The target, a two-component response regulator from Enterobacteriaceae (possibly a single domain of it): MSRHTLELDGEPIKLTRAEYEMLVAFVTNPGEILSRERLLRMLSARRVENPDLRTVDVLIRRLRHKLSADLLVTQHGEGYFLAADVC

The starting binder, a 125-residue nanobody: QVQLVETGGGLVQTGGSLRLSCKASGRTFNIVIMGWFRQAPGKERDFVAKIIWNDGSTTYADSVKGRFTISRDNASNMVYLLMNNLKPEDTAVYYCAAMNLDDVLSRGRVKFQYWGQGTQVTVSS

The predicted pose of the binder on its target:
């Protein structure tokens, strides 16, 4: 089964199901700080297999590496948020 | 890269019903939200309804709650707007819109990037 593929500036970037669903969680909740616990619940609801809190941090790190270091911002003690303007 | 085509508009009397359809084609696998907007003559484009593609949750403008229903068919990439108990104030061009994850990430902006050409709904007295 092929992974989810994004196209950024004409270049394909392959994401695992978990990485894709985490991005979707941020894009559908713009302007919100999403706690690690809330992200875990959202991944579980989107049928990501057996995630835990350490999985959230690993996925954030992988997304930053694959996409941009500045994309997902850590709000220390509270969670993460998407660095994007809400129009 | 995403094309949206609306159908189902027309002329209807007050109290009547219409169902609008929107077919998405092209690079549709990264669509995350679809919605309906409307624009009456001389007015700004107004939000009507949206649906989050993955989980089906819906949001409505207050002016249409209880009368309009947005729904989707994932298999056909269709979004619908069932409009019941129509009023003259609902007269507008209705636009289907889509938000694509690729474009949100590349442009750093959460907004609808793709729009249909619109379908006219006219509600007579």
């Amino acid at each position: 089964m092929s992974r989810h593929t994004l196209e950024l500036d004409g270049e394909p970037i392959k994401l695992t199901r978990a990485e894709y669903e985490m991005l979707v969680a941020f894009v559908t909740n713009p302007g919100e700080i999403l706690s690690r616990e809330r992200l875990l619940r959202m991944l579980s609801a989107r049928r990501v297999e057996n995630p835990d809190l350490r999985t959230v941090d690993v996925l954030i790190r992988r997304l930053r590496h694959k996409l941009s270091a500045d994309l997902l911002v850590t709000q220390h003690g509270e969670g993460y948020f998407l660095a994007a303007d809400v129009c | 890269q995403v094309q949206l085509v609306e159908t189902g508009g027309g002329l209807v009397q007050t109290g009547g019903s219409l169902r609008l359809s929107c077919k998405a084609s092209g690079r549709t696998f990264n669509i995350v939200i679809m919605g309906w907007f409307r624009q009456a003559p001389g007015k700004e484009r107004d939000f009507v309804a949206k649906i989050i593609w993955n989980d089906g949750s819906t949001t409505y403008a207050d002016s249409v709650k209880g009368r309009f229903t947005i729904s989707r068919d994932n298999a056909s990439n269709m979004v619908y707007l069932l409009m019941n108990n129509l009023k003259p104030e609902d007269t507008a061009v209705y636009y289907c819109a889509a938000m694509n994850l690729d474009d949100v990430l590349s442009r750093g902006r959460v907004k609808f990037q793709y729009w249909g050409q619109g379908t006219q709904v006219t509600v007579s007295s």

The site spans a helical face of the target (Y20, E21, L23, V24, V27, T28), a strand (T5 to L8), and nearby loops including the tail (A84 to C87). The nanobody meets it with all three CDR loops, and is numbered sequentially rather than by an antibody scheme. All structures and binding effects here are computed, not measured, and may be mistaken. Each trial alters the best design so far, called the parent.

What does I33L/N54R, in CDR1 and CDR2, do to the starting design?

Result: It ranks worse. L33 rests on target T28 as isoleucine does. R54 turns a hydrogen bond with target E21 into a salt bridge, but also brings its positive charge near target R46. That repulsion may offset the new attraction, though the two changes are not tested apart.

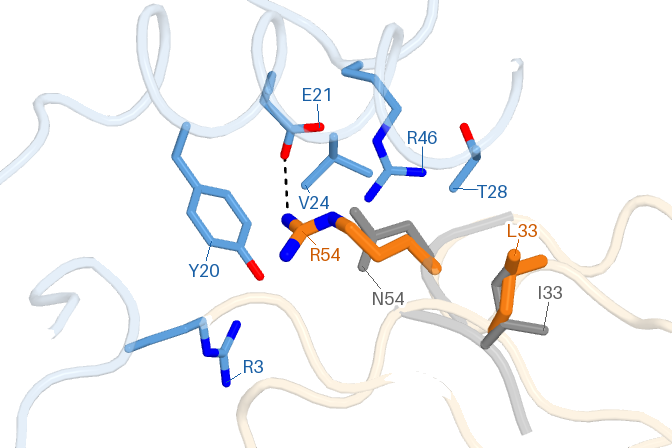
I33L/N54R near target E21, T28 and R46, with old side chains gray, new ones orange and target residues blue. Here and below, any dashes link polar atoms that lie close in one sampled model; the description keeps to bonds found in a majority of the models.

How does M99F/G108A, both in CDR3, fare?

Result: The calculation disfavors it. In the parent, M99 only grazes target V27, while G108 hydrogen-bonds backbone to backbone with target D85. The variant cannot be placed with confidence, so its contacts offer no explanation.

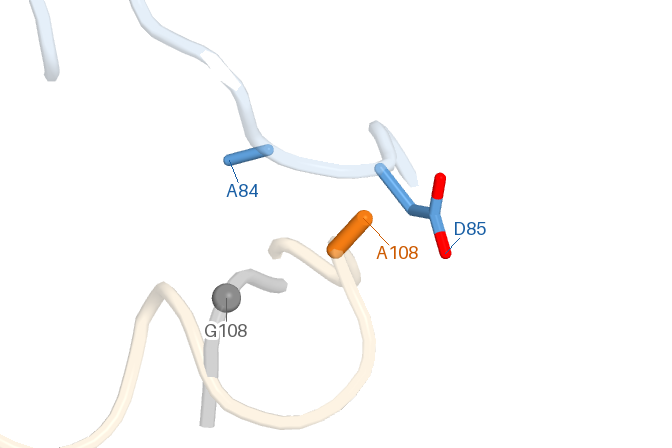
G108A, overlaid on the parent's pose, beside target A84 and D85.

What happens with N30I in CDR1?

Result: Predicted affinity is lower. N30 hydrogen-bonds to target Y20 and the backbone of target T5. Isoleucine has no polar group to do either and merely brushes target R3. The lost bonds probably outweigh a new contact between binder L105 and target L67.

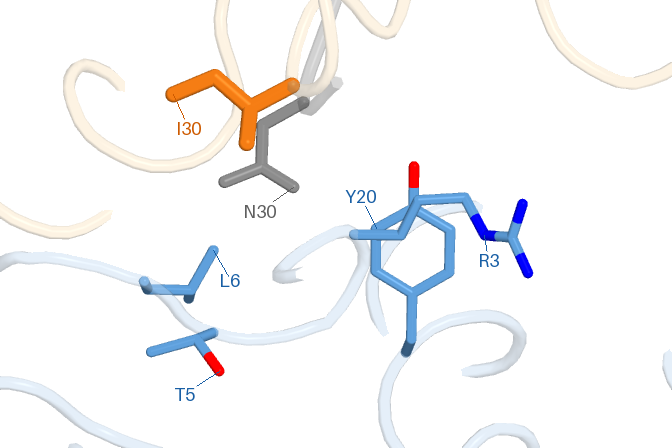
N30I with target R3, T5, L6 and Y20.

What about G108F in CDR3?

Result: The ranking is about the same, and the parent stays. F108 keeps the backbone bond to target D85 and lays its ring against target L71 and A84. The position evidently has room for a large side chain, but the extra packing brings no clear benefit.

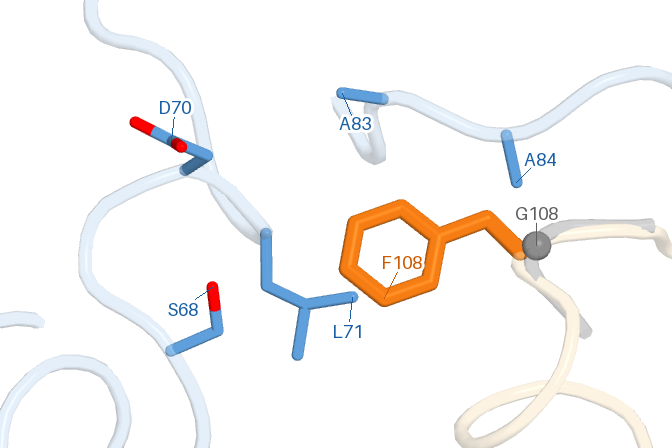
G108F near target L71 and A84.

How does the design respond to N54Y/V110Y, in CDR2 and CDR3?

Result: It is predicted to bind far more weakly, with no reliable pose. In the parent, N54 bonds to target E21, while V110 sits against target P30 and pairs its backbone with target D85 and C87. Tyrosine may be too bulky at either position.

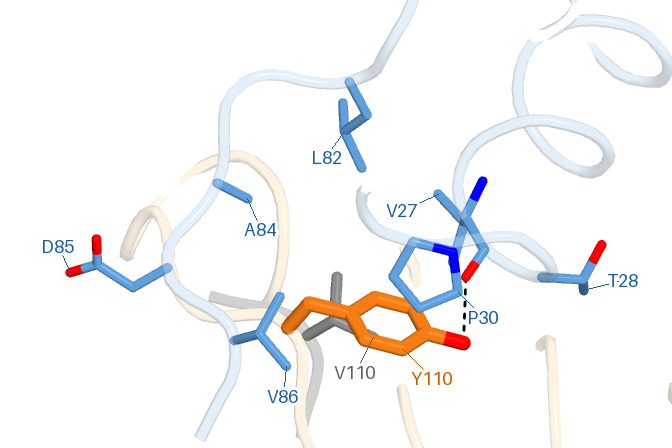
V110Y among target V27, T28, P30 and D85.

And L101Y/K111F, in CDR3?

Result: This is a large predicted loss, and the binder's placement becomes uncertain. The parent's L101 nestles among target L6, Y20, L23 and V27, while K111 lies on target C87. A larger, hydroxyl-bearing ring may fit poorly in leucine's hydrophobic pocket, but K111F could also contribute.

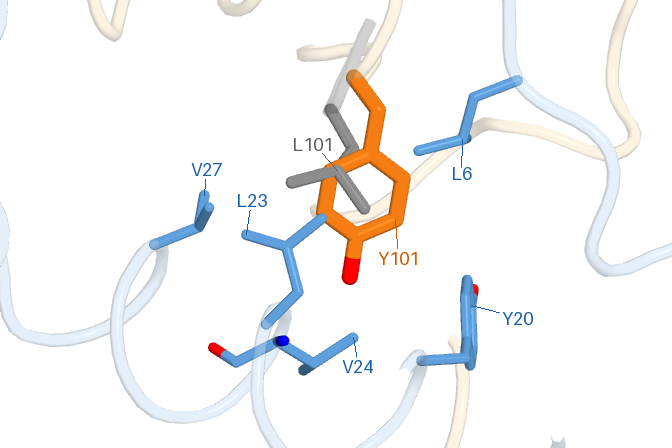
L101Y with target L6, Y20, L23, V24 and V27.

What follows from F29L/L101G, in CDR1 and CDR3?

Result: The variant ranks far worse and yields no trustworthy pose. F29 only skims target T5 and Y20, whereas glycine at 101 removes the whole side chain that fills the pocket. That cavity is the likelier cause, though it is not isolated.

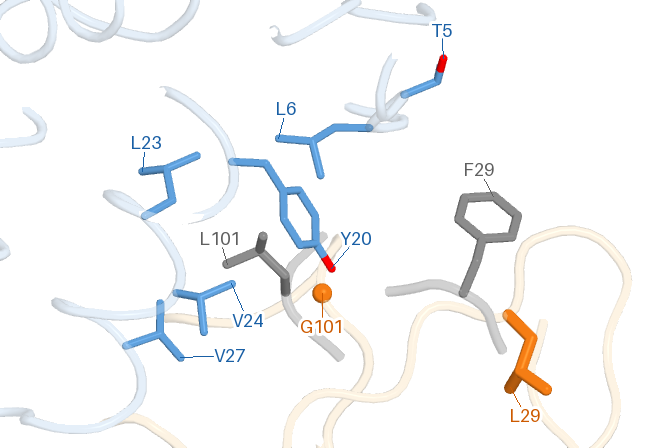
F29L/L101G, overlaid on the parent's pose, near target T5, L6, Y20, L23 and V27.

How does F29V in CDR1 compare?

Result: Predicted affinity is essentially unchanged, so the parent is kept. Valine makes only glancing contact with target Y20. The ring at 29 seems dispensable, which adds to the suspicion on L101G in the previous trial.

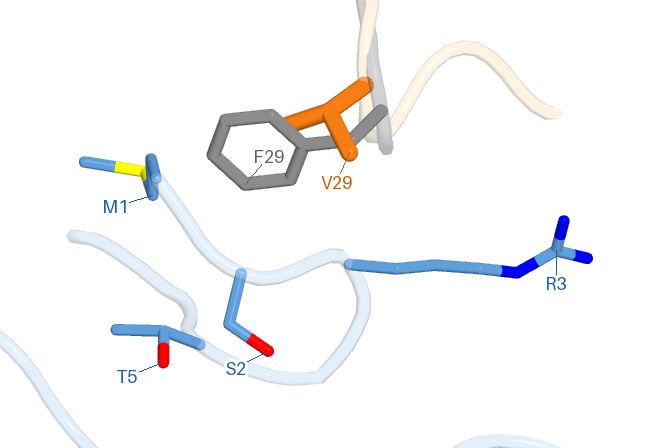
F29V near target M1, R3 and T5.

What does N30I/D55M, in CDR1 and CDR2, bring?

Result: A predicted loss. M55 settles against target R46, which aspartate hardly reaches, and binder N54 joins it there. But I30 has no stable contact, and target E7 loses both its salt bridge with binder R27 and its backbone bond with binder D102. N30I is already disfavored alone, and methionine does not rescue it.

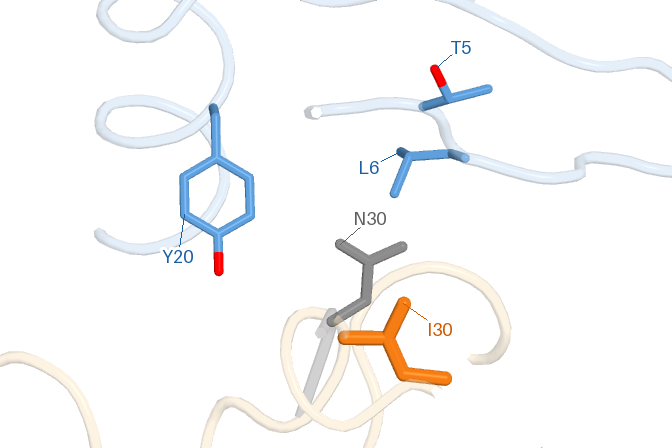
N30I beside target T5, L6 and Y20.

Where does N30H in CDR1 stand?

Result: It ranks roughly level with the parent and is not adopted. Histidine gives up asparagine's bonds, but finds one to the backbone of target R3 and leans on target L6 and Y20. Unlike isoleucine, it can donate a hydrogen bond, which may be why it is tolerated.

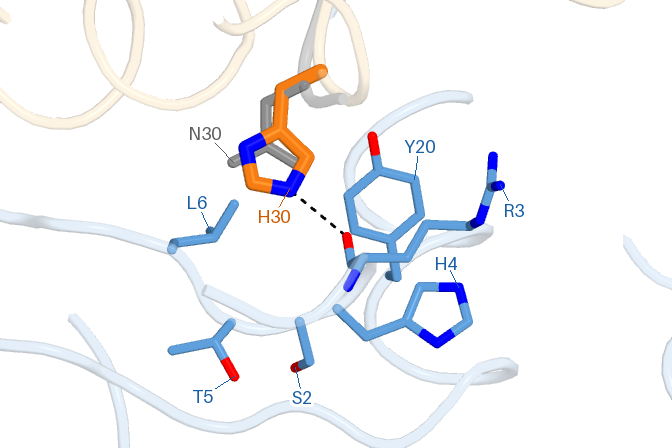
N30H with target R3, T5, L6 and Y20.

What is the effect of S106N in CDR3?

Result: The calculation favors it, and it becomes the parent. Serine scarcely reaches target L8. The longer asparagine lies against that leucine and hydrogen-bonds to the backbone of target E7 and D9. Its amide appears to have the right reach for the exposed backbone at the end of this strand.

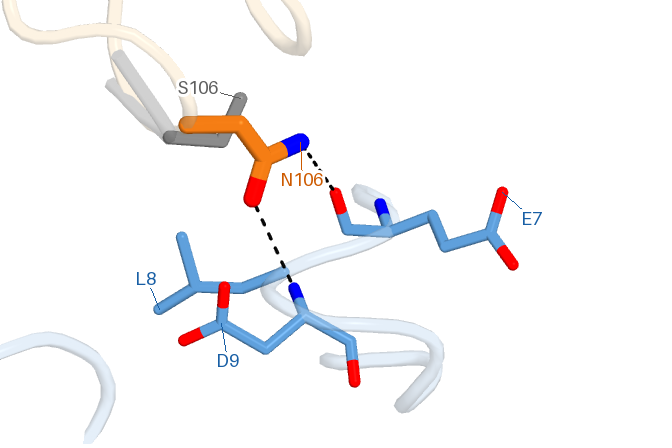
S106N alongside target E7, L8 and D9.

What comes of R109V/K111M in CDR3?

Result: Predicted affinity is higher, and both changes are carried forward. R109 and K111 each rest on target C87. V109 now covers target D85 as well, while M111 touches C87 only lightly, and binder L105 picks up target L8. Uncharged side chains may sit more comfortably along this tail, but neither change can be credited alone.

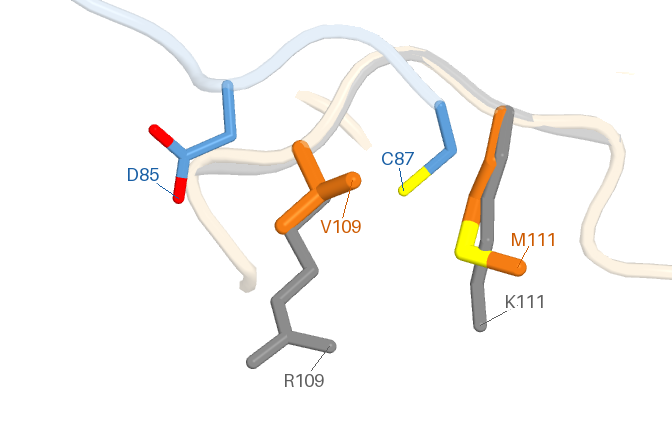
R109V/K111M beside target D85 and C87.

How about V32L/L101W, in CDR1 and CDR3?

Result: It is strongly disfavored by the calculation. L32 goes from marginal contacts to packing against target V27. W101 keeps leucine's partners, adds target V24 and hydrogen-bonds to target Y20. Yet binder N30 trades its bonds to target T5 and Y20 for one to the backbone of target E7, and binder I33 leaves target T28. The added bulk probably displaces CDR1, so more contact at one spot need not mean a better fit.

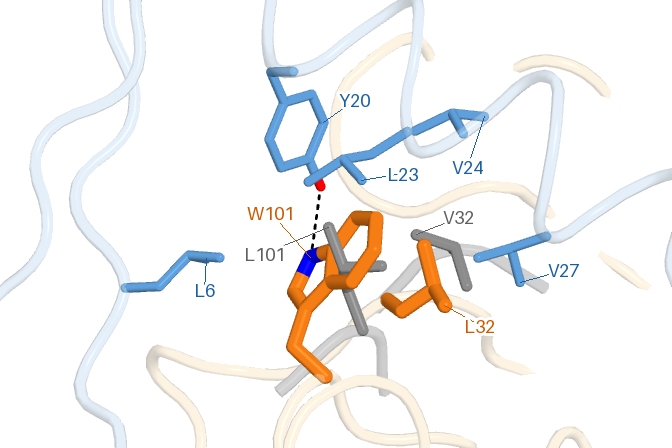
V32L/L101W with target L6, Y20, L23, V24 and V27.

What does N30D in CDR1 do?

Result: Predicted affinity is much lower. Aspartate has nearly asparagine's shape, yet loses the bonds to target T5 and Y20 and barely meets those residues or target R3. A carboxylate cannot donate to a backbone carbonyl, and its charge is costly to bury. Together with isoleucine and histidine, this suggests that position 30 needs a neutral hydrogen-bond donor.

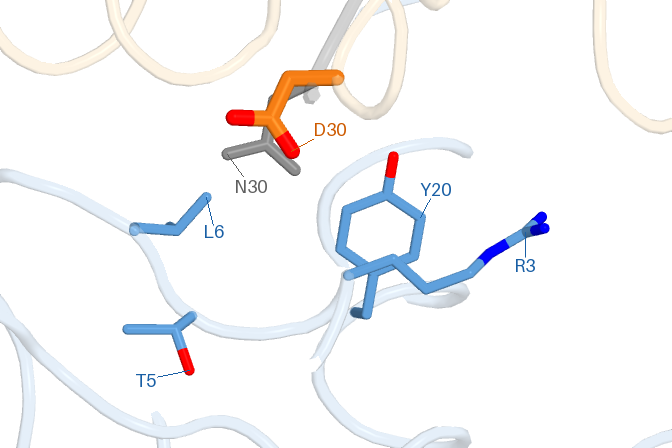
N30D near target R3, T5, L6 and Y20.

How does N100R in CDR3 fare?

Result: It is predicted to bind more tightly and becomes the parent. Neither asparagine nor arginine makes lasting contact with the target, so the contacts do not explain the gain.

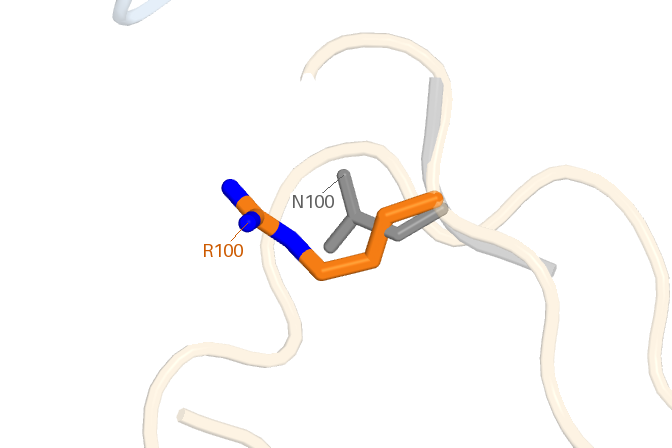
N100R, with no target residue close enough to be drawn.

What happens with I52S/N106W, in CDR2 and CDR3?

Result: It ranks far worse. Serine all but loses isoleucine's contact with target T28. Tryptophan lies on target D9, giving up asparagine's backbone bonds to target E7 and D9 and its packing on target L8. Either loss could matter, and the second fits the earlier predicted gain from S106N.

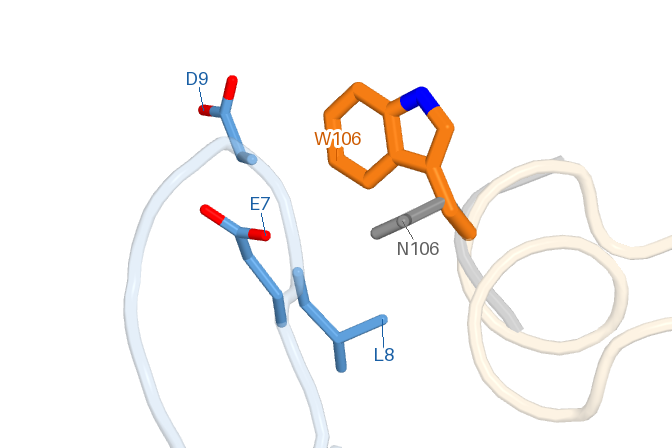
N106W beside target E7, L8 and D9.

The best design carries N100R/S106N/R109V/K111M and ranks far better than the start, with a confidently modelled interface. Its sequence: QVQLVETGGGLVQTGGSLRLSCKASGRTFNIVIMGWFRQAPGKERDFVAKIIWNDGSTTYADSVKGRFTISRDNASNMVYLLMNNLKPEDTAVYYCAAMRLDDVLNRGVVMFQYWGQGTQVTVSS

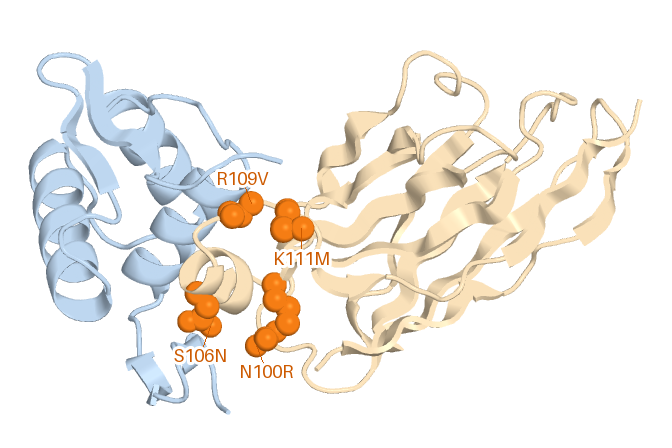
The final complex, target pale blue and binder pale orange, with side chains that differ from the start as orange spheres.

What, then, does this target want from a binder? The predictions favor a hydrophobic center, with binder L101 among target L6, Y20, L23 and V27, supported by binder V104 and L105, and with binder I33 and I52 on target T28. Around it they favor neutral hydrogen-bonding side chains: binder N30 (or histidine) toward the target's N-terminal backbone, N54 toward target E21, and N106 toward the backbone of target E7 and D9. Binder R27 and D102 also hold target E7. Along the target's tail, binder G108 and V110 supply backbone bonds, and V109 with M111 is preferred to the charged pair. Arginine is favored at 100 for reasons the interface does not reveal, while 29 and 108 tolerate some change in size.

The predictions argue against isoleucine or aspartate at 30. They also caution against glycine or large aromatics at 101, arginine or tyrosine at 54, serine at 52, tryptophan at 106 and tyrosine at 110, though each of these appears only alongside another change.